# Fitting a minibinder to a Sphingomonas glycosyl transferase

How does a small helical protein grip a surface where oily side chains sit among charges and exposed backbone? Covering the oily parts is favorable, but each polar group buried along the way gives up water and needs a new partner. That is the problem posed by this site on a glycosyl transferase family 1 domain-containing protein from Sphingomonas.

Target sequence: MPAAPVASDAPVASKRAIRIAIDVRPLSGAPCGYTIYLCSVIECLRKADFALTLLSNQPLLPHYTEVAGLDVRVFGEQGPLRWEQRALPRHLADSDYDVYFTGANRGIPLRKAGHVRYVLGLLDVIPYLFFRHYHLRHWKRLLRHPSANAETVAQLIAVARADAILTISQQSAIDIRRVFHRRDVTACLIRLKDVDRQAPVTPRDQFVYVGGVDFRKKVDVLLEGFARFVRDHPDYRLVLVGSNYAALQPQIDALALGDRVVLTGYVDHDTKFRILSESRAMVYPSLYEGYGMAIAEGFQAGIPVIAGFGGSQAEVGGRGARLIDPSSAEDIAAAMTEMLDPATRAEWVEQGQEQLERLTDPAIETMLIDYFAEQGRLARQRS

Starting binder: MFDIDKQLKIYKYGFKYGRKLIKEKGVSNWEVKEVLNELYDKDPDASKNKELIAKELDKKLGK

Computed backbone of the complex, before any changes:
């Protein structure tokens, strides 16, 4: 049948394509982790036999070309809580959707339409895992910032009311089950685009870090590890890519590192990638990551990646990342020293390229398509 | 409450030993961590016992 009606596109069970409504409110704002995830999911699902409808409270920004040509419906209140709890439930109740998906850690209403299966994309539970570091020590801040409380309430509602939870890594799925005791949690990695891959080049005498200074990133311990390493290798530099490192200057001074630590400030994509590709290795000593995009960027740049073992880092790193204890300056320095041996370094580069092949594998998209087809089947089976 | 410090300590000791298995048996970082996650769920106090962690890794991955 040529460009057939919706009924000819249907899945096996109903002979109609599964109808998926997607909360795309993040695409009315600036790029962030949620927009990257959401666009990746939409790009994947639009390749399959689904009837996609994108839902928002505001017009989408034009630079999200990933959603061009799709059915976008803008309605209801501008406020996120009122949209989620009033406008959205009314829209869903009057709909013929099989599945409703939101990928922003929130967006599931308390009142659900009986014919719709509600899928929550919950990317990580970092604030709950590190509760003592982010909330318990600063509980006064939580009491004085009502918008932070509303976000937490909305997330707890979403976790409680979702029919299924989709996340971005196996470790996140494990930790979601530990924190919220939810059984219906599925992990699907994001398929990375196979662009900007570089052939390895002869490295400069430098290590590189990208990722800012948050407590979890352990840049203070990275500096200590580098200080140990550089005593034996005084020509090496540590390059901190980005603009948020000024607060480290007192520690850099106390360690007597001088110009061996280079703070680049803002650099564009091409400059960042050149710095990565020219480095001996990336050192990314994070305690825990939801996905760990920096690890993948190191593989794309053709360099070894030294990473922490918390969260998704072991999964994304695969065989290609040299895992270290982010709290051990000695372990960091030992990993840096390991990368000085050309044969050892070459092996890490090769393993990183093999892992990048896995992270760009089309099978990742097949898994996601199959997941949403199953959610649609379960919705139709229930109704 | 879920104890992230015990979890991270099991990972710390497990990966110290697990590097040997990765080299010798060709297992991945995730395969090692999967064993460590199962151990944490059964016994979070394994974080205090490096020998137990190594034994569990050998049992699950050493063949």
């Amino acid at each position: 049948m040529p460009a057939a009606p919706v009924a000819s596109d249907a899945p096996v069970a109903s002979k109609r394509a599964i109808r998926i409504a997607i909360d795309v409110r993040p695409l009315s704002g600036a790029p962030c982790g949620y927009t990257i995830y959401l666009c990746s999911v939409i790009e994947c699902l639009r390749k399959a036999d689904f009837a996609l409808t994108l839902l928002s409270n505001q017009p989408l920004l034009p630079h999200y070309t990933e959603v061009a040509g799709l059915d976008v419906r803008v309605f209801g209140e501008q406020g996120p809580l009122r949209w989620e709890q009033r406008a959205l439930p009314r829209h869903l109740a009057d709909s013929d959707y099989d599945v409703y998906f939101t990928g922003a850690n929130r967006g599931i209403p308390l009142r659900k339409a009986g014919h719709v299966r509600y899928v929550l994309g919950l990317l990580d539970v970092i604030p709950y895992l590190f509760f003592r570091h982010y909330h318990l020590r600063h509980w006064k801040r939580l009491l004085r910032h009502p918008s932070a409380n509303a976000e937490t309430v909305a997330q707890l509602i979403a976790v409680a009311r979702a029919d299924a939870i989709l996340t971005i890594s196996q470790q996140s799925a494990i930790d979601i089950r530990r924190v919220f005791h939810r059984r219906d949690v599925t992990a699907c990695l994001i398929r990375l685009k196979d662009v900007d891959r570089q052939a390895p080049v002869t490295p400069r005498d430098q290590f590189v870090y990208v990722g800012g200074v948050d407590f979890r990133k352990k840049v203070d311990v990275l500096l200590e590890g580098f200080a140990r390493f550089v005593r034996d290798h005084p020509d090496y530099r540590l390059v901190l890519v980005g603009s948020n490192y000024a607060a480290l200057q007192p520690q850099i001074d106390a360690l007597a590192l001088g110009d061996r630590v280079v703070l680049t400030g803002y650099v564009d994509h091409d400059t960042k990638f050149r710095i990565l590709s020219e480095s001996r290795a990336m050192v990314y000593p994070s305690l825990y990551e939801g996905y760990g995009m920096a690890i993948a960027e190191g593989f794309q740049a053709g360099i070894p990646v030294i990473a922490g073992f918390g969260g998704s880092q072991a999964e994304v790193g695969g065989r290609g990342a040299r895992l270290i204890d982010p709290s051990s300056a000695e372990d960091i320095a030992a990993a840096m020293t390991e990368m000085l041996d050309p044969a050892t370094r070459a092996e890490w580069v090769e393993q990183g390229q093999e892992q990048l092949e896995r992270l760009t594998d089309p099978a990742i998209e097949t898994m996601l398509i199959d997941y949403f087809a199953e959610q649609g089947r379960l919705a139709r089976q229930r109704s | 409450m879920f104890d992230i410090d015990k979890q991270l300590k099991i990972y710390k000791y497990g990966f110290k030993y697990g590097r040997k298995l990765i080299k010798e048996k060709g297992v991945s970082n995730w395969e090692v961590k999967e064993v460590l996650n199962e151990l944490y769920d059964k016994d979070p106090d394994a974080s205090k016992n490096k020998e137990l962690i190594a034994k569990e890794l050998d049992k699950k991955l050493g063949k």

None of these binders has been made or tested; both structures and outcomes are computed. Each step makes a substitution in the current lead, the best design so far. The binder has 63 residues, so every three-digit residue number below belongs to the target.

## 1. Asn37Gly

Is the Asn37Gly variant a stronger or weaker binder than the starting design?

Result: Predicted to be much weaker.

On the binder's second helix, Asn37 hydrogen-bonds to the target's Gln171 and Arg178 and rests against Ile174. Glycine only grazes Arg178, and hydrogen bonds from binder Gln7 and Tyr11 also disappear. Losing the amide probably unravels a polar network, and glycine may loosen the helix too.

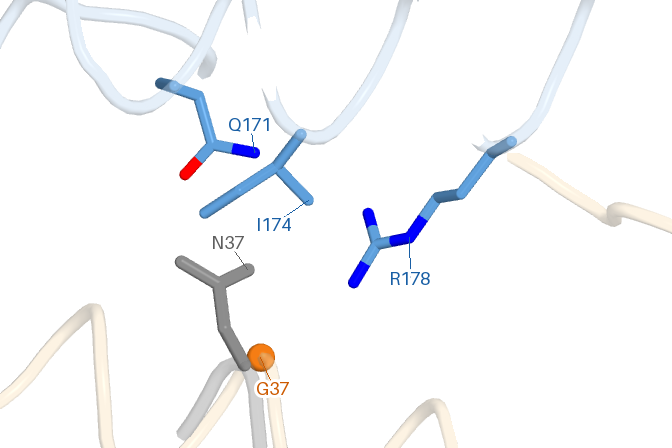
Asn37Gly is shown with the old residue gray, the new one orange, and target Gln171, Ile174 and Arg178 blue. Each close-up shows one of several predicted models, with close polar atoms joined by dashes; the text follows the consensus of the predictions, so the two can differ.

## 2. Asn29Gln

Is Asn29Gln likely to gain or lose affinity?

Result: It is expected to lose a great deal.

Asn29, also on helix 2, hydrogen-bonds to the backbone of Gly318 and Ala321 while nestling against Ala314, Gly318 and Leu323. Glutamine keeps the bonds but loses the packing with Ala314 and Gly318, suggesting that one extra methylene spoils the fit.

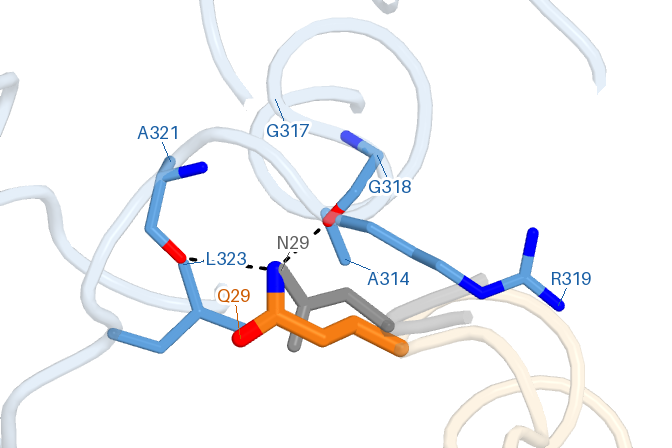
Asn29Gln is shown with target Ala314, Gly318, Ala321 and Leu323.

## 3. Asp41Tyr

Does Asp41Tyr improve binding, or is it a liability?

Result: It's a predicted liability.

Asp41 on helix 2 forms a salt bridge with Arg178. Tyrosine instead leans on Ile174 and Arg178 and hydrogen-bonds to Asp175, while binder Gln7 and Asn37 lose contacts. The ring apparently cannot repay the lost charge pair and the disturbance nearby.

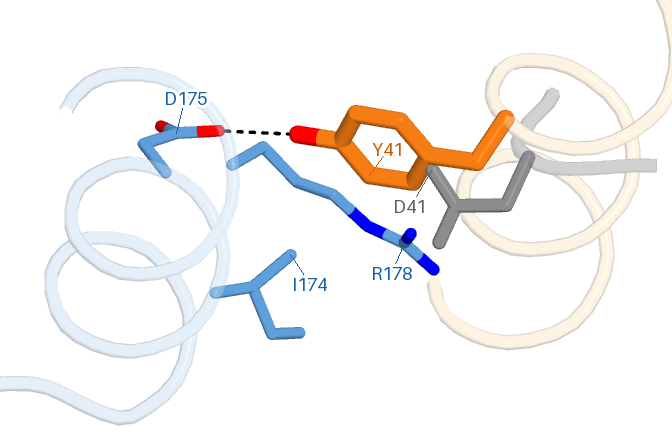
Asp41Tyr is shown with target Ile174, Asp175 and Arg178.

## 4. Asn37Tyr

If we swap in Asn37Tyr, does the binder hold on any differently?

Result: Yes, its modelled hold is far weaker.

Tyrosine still touches Ile174 but makes none of asparagine's hydrogen bonds to Gln171 and Arg178. With both a tiny and a bulky replacement faring badly, those bonds look like the main job of position 37.

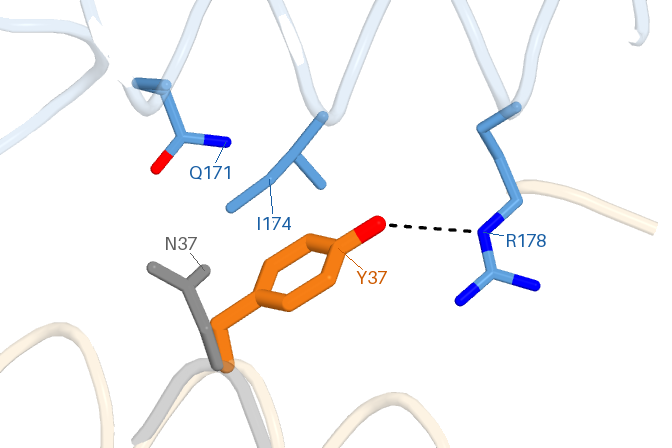
Asn37Tyr is shown with target Gln171, Ile174 and Arg178.

## 5. Tyr40Leu

Is the Tyr40Leu variant stronger or weaker than the current lead?

Result: Neither; predicted binding is about on par.

Tyr40 on helix 2 lies against Arg178, which leucine hardly reaches. That contact seems to contribute little, and the lead keeps its tyrosine.

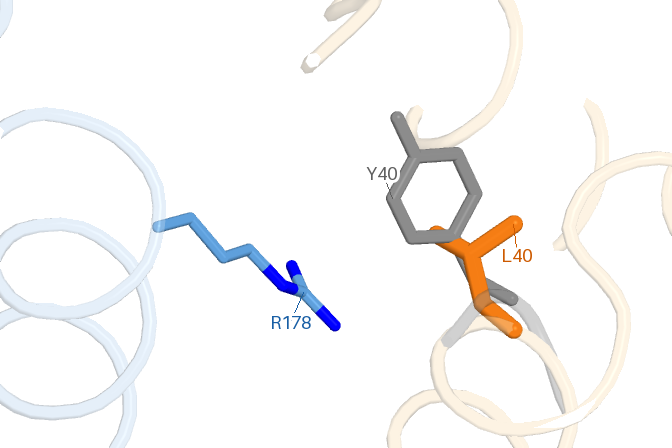
Tyr40Leu is shown with target Arg178.

## 6. Lys12Arg

Should we expect Lys12Arg to gain or lose affinity?

Result: Likely neither; computed affinity holds.

On helix 1, either side chain contacts Phe309 and forms a salt bridge with Asp325. The two positive groups appear interchangeable, and lysine stays.

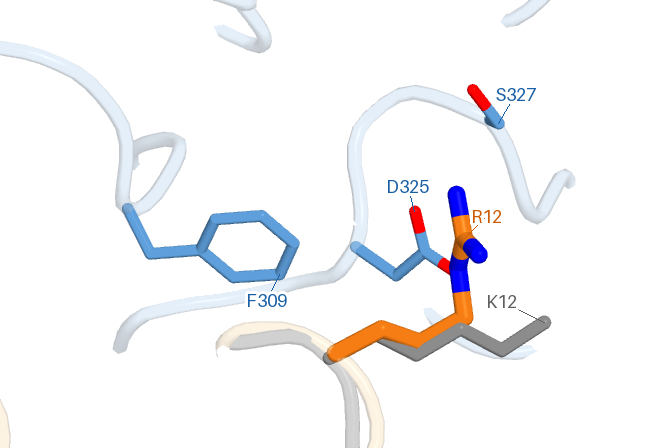
Lys12Arg is shown with target Phe309, Asp325 and Ser327.

## 7. Leu8Tyr

Does Leu8Tyr help binding or hinder it?

Result: It improves predicted binding and joins the lead.

Leu8 on helix 1 only brushes Phe130, Leu287, Phe309 and Gly310. Tyrosine settles against Phe309 and hydrogen-bonds to Asp325 and Ser327. It probably suits this mixed patch because its ring covers an oily surface while its hydroxyl meets the polar rim. Elsewhere, binder Asn29 gains a backbone-to-backbone hydrogen bond with Gly318.

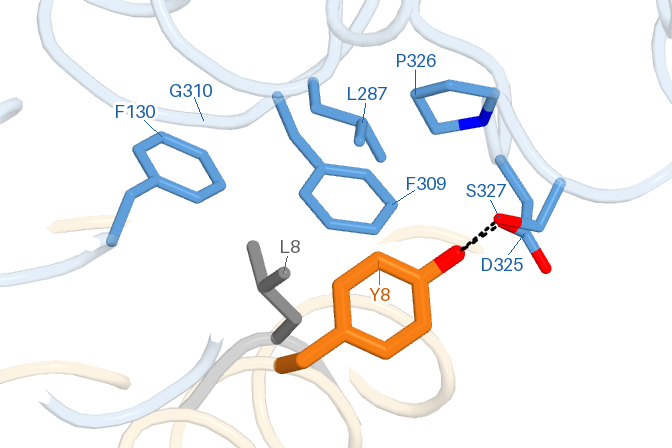
Leu8Tyr is shown with target Phe309, Asp325 and Ser327.

## 8. Tyr11Glu

Does Tyr11Glu change the binder's grip?

Result: Yes, it is predicted to hold on better, so the lead now carries Tyr8 and Glu11.

Tyr11 on helix 1 touches Phe309 and hydrogen-bonds to Gln171. Glutamate keeps only the Phe309 contact. Binder Phe15 now reaches Ala314, but Lys12, Asn37 and Tyr40 each lose some packing, so the contacts do not readily explain the gain. One possibility is a longer-range attraction to positive groups such as the target's Arg178.

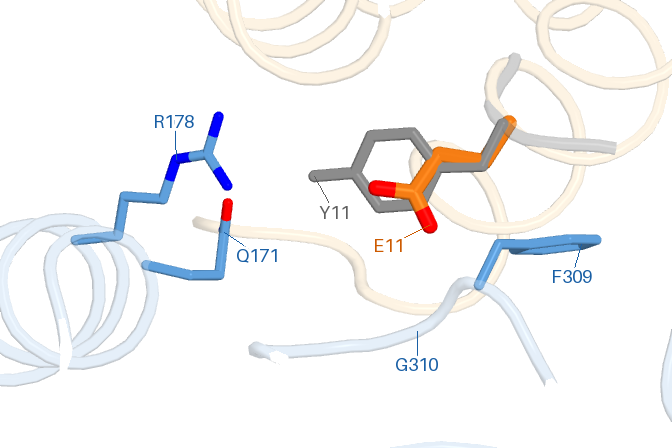
Tyr11Glu is shown with target Gln171, Arg178 and Phe309.

## 9. Phe2Tyr

Does Phe2Tyr make a stronger or weaker binder?

Result: Neither; it is modelled as roughly equal.

In the binder's opening loop, both rings rest on Leu129 and Arg178. The added hydroxyl finds no hydrogen-bond partner on the target, and Phe2 remains.

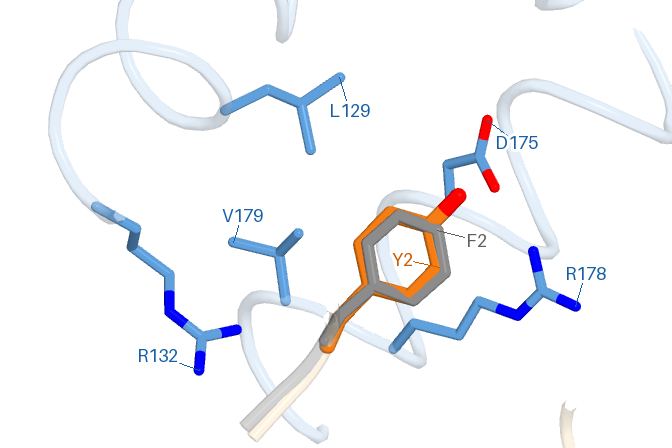
Phe2Tyr is shown with target Leu129 and Arg178.

## 10. Glu11Gln

Is affinity likely to rise or fall with Glu11Gln?

Result: It is expected to fall.

Glutamine has nearly glutamate's shape and likewise touches Phe309, but it is neutral. Glutamate has now outdone two uncharged residues here, which points to charge as the useful feature. Other shifts cloud that inference: binder Phe15 leaves Ala314, while Gln7, Lys12 and Asn37 gain contacts.

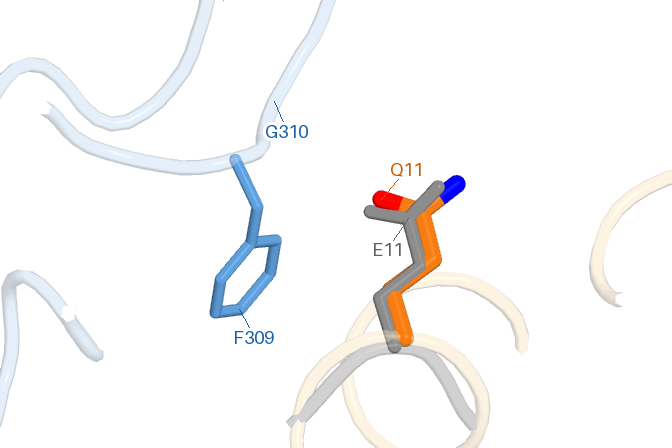
Glu11Gln is shown with target Phe309 and Gly310.

## 11. Asn29Arg

Is Asn29Arg an improvement or a liability?

Result: A liability for computed binding.

Arginine still hydrogen-bonds to the backbone of Gly318 and Ala321, and adds Arg319. However, it loses the Ala314 contact and the backbone-to-backbone bond with Gly318. Glutamine also gives up Ala314, so a compact fit may matter more here than extra reach.

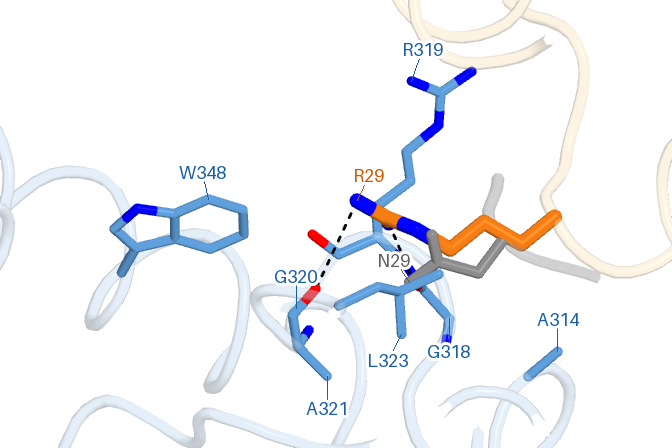
Asn29Arg is shown with target Ala314, Gly318, Arg319 and Ala321.

## 12. Asp41Glu

With Asp41Glu, does the binder hold the target any differently?

Result: Not really; the prediction is much as before, and Asp41 stays.

The longer acid preserves the salt bridge with Arg178, and binder Gln7 adds a hydrogen bond to that arginine. Set beside the tyrosine variant, this suggests that charge matters more than exact length.

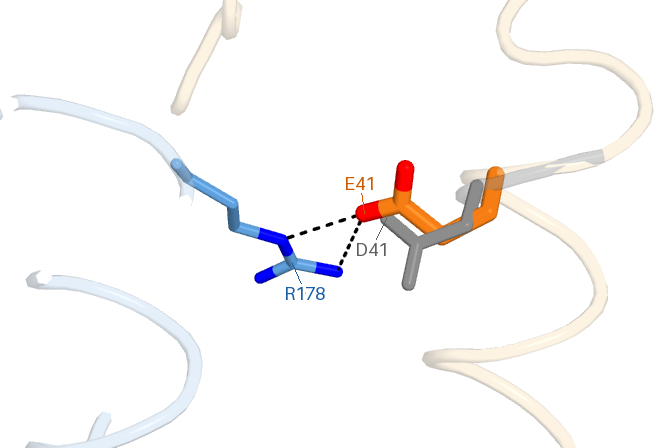
Asp41Glu is shown with target Arg178.

## 13. Ser28Lys

Is the Ser28Lys variant stronger or weaker than the current lead?

Result: Predicted to be weaker.

Ser28, in the loop before helix 2, sits against Gly318 and Arg319. Lysine keeps only Arg319, and neighboring Asn29 loses its hydrogen bond to Ala321 and its backbone-to-backbone bond with Gly318. A long, positive side chain beside the target's arginine may push this junction out of place.

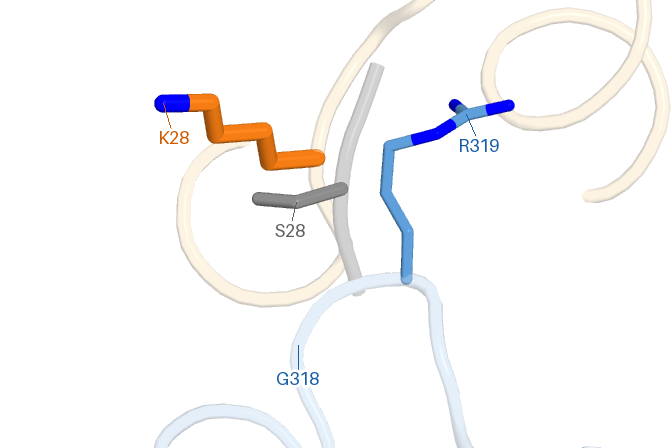
Ser28Lys is shown with target Gly318 and Arg319.

## 14. Lys33Met

Is Lys33Met likely to gain or lose affinity?

Result: Likely neither; predicted affinity holds, and the lead keeps Lys33.

From helix 2, lysine touches Gln171 and Ala314 and hydrogen-bonds to the backbone of Phe309 and Gly311. Methionine retains just Ala314. Perhaps those bonds only repay the cost of pulling lysine's charge out of water.

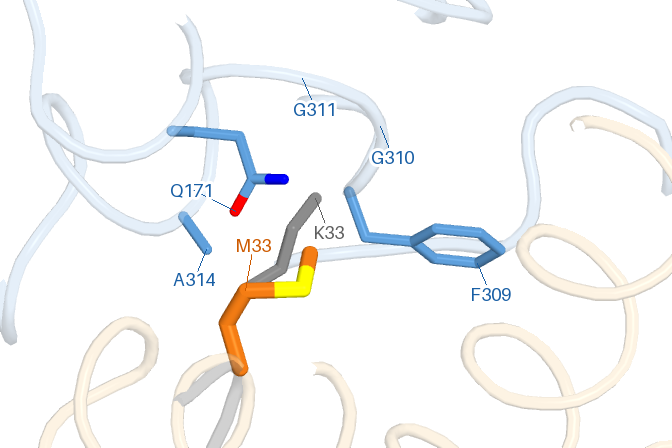
Lys33Met is shown with target Gln171, Phe309, Gly311 and Ala314.

## The resulting design

The best design carries Leu8Tyr and Tyr11Glu. It is predicted to bind far better than the start, with a confidently modelled interface.

Final sequence: MFDIDKQYKIEKYGFKYGRKLIKEKGVSNWEVKEVLNELYDKDPDASKNKELIAKELDKKLGK

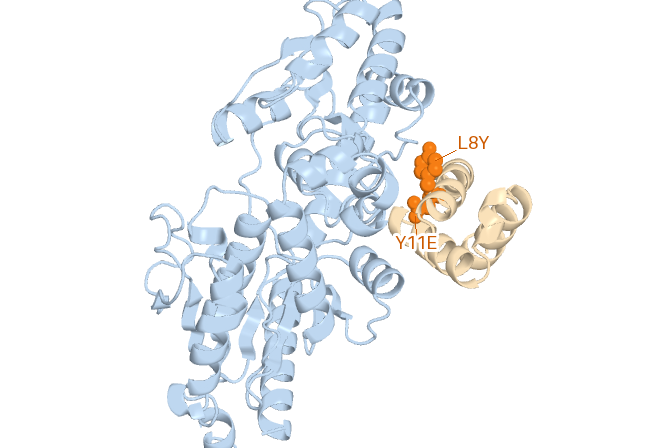
The final complex shows the target in pale blue and the binder in pale orange, with the Leu8Tyr and Tyr11Glu side chains as orange spheres.

## What this target wants

On binder helix 2, the predictions favor asparagine at position 29, tucked against the target backbone around Gly318, and at 37, bridging Gln171 and Arg178. Position 41 does best with an acid of either length facing Arg178.

On helix 1, they favor tyrosine at 8, spanning Phe309, Asp325 and Ser327, and glutamate at 11, probably for its charge. Lysine and arginine serve about equally at 12 opposite Asp325. Elsewhere, Tyr2, Met33 and Leu40 are tolerated without clear benefit.

The predictions argue against longer side chains at 29, glycine or tyrosine at 37, neutral replacements for the acids at 11 and 41, and lysine in place of the small serine at 28.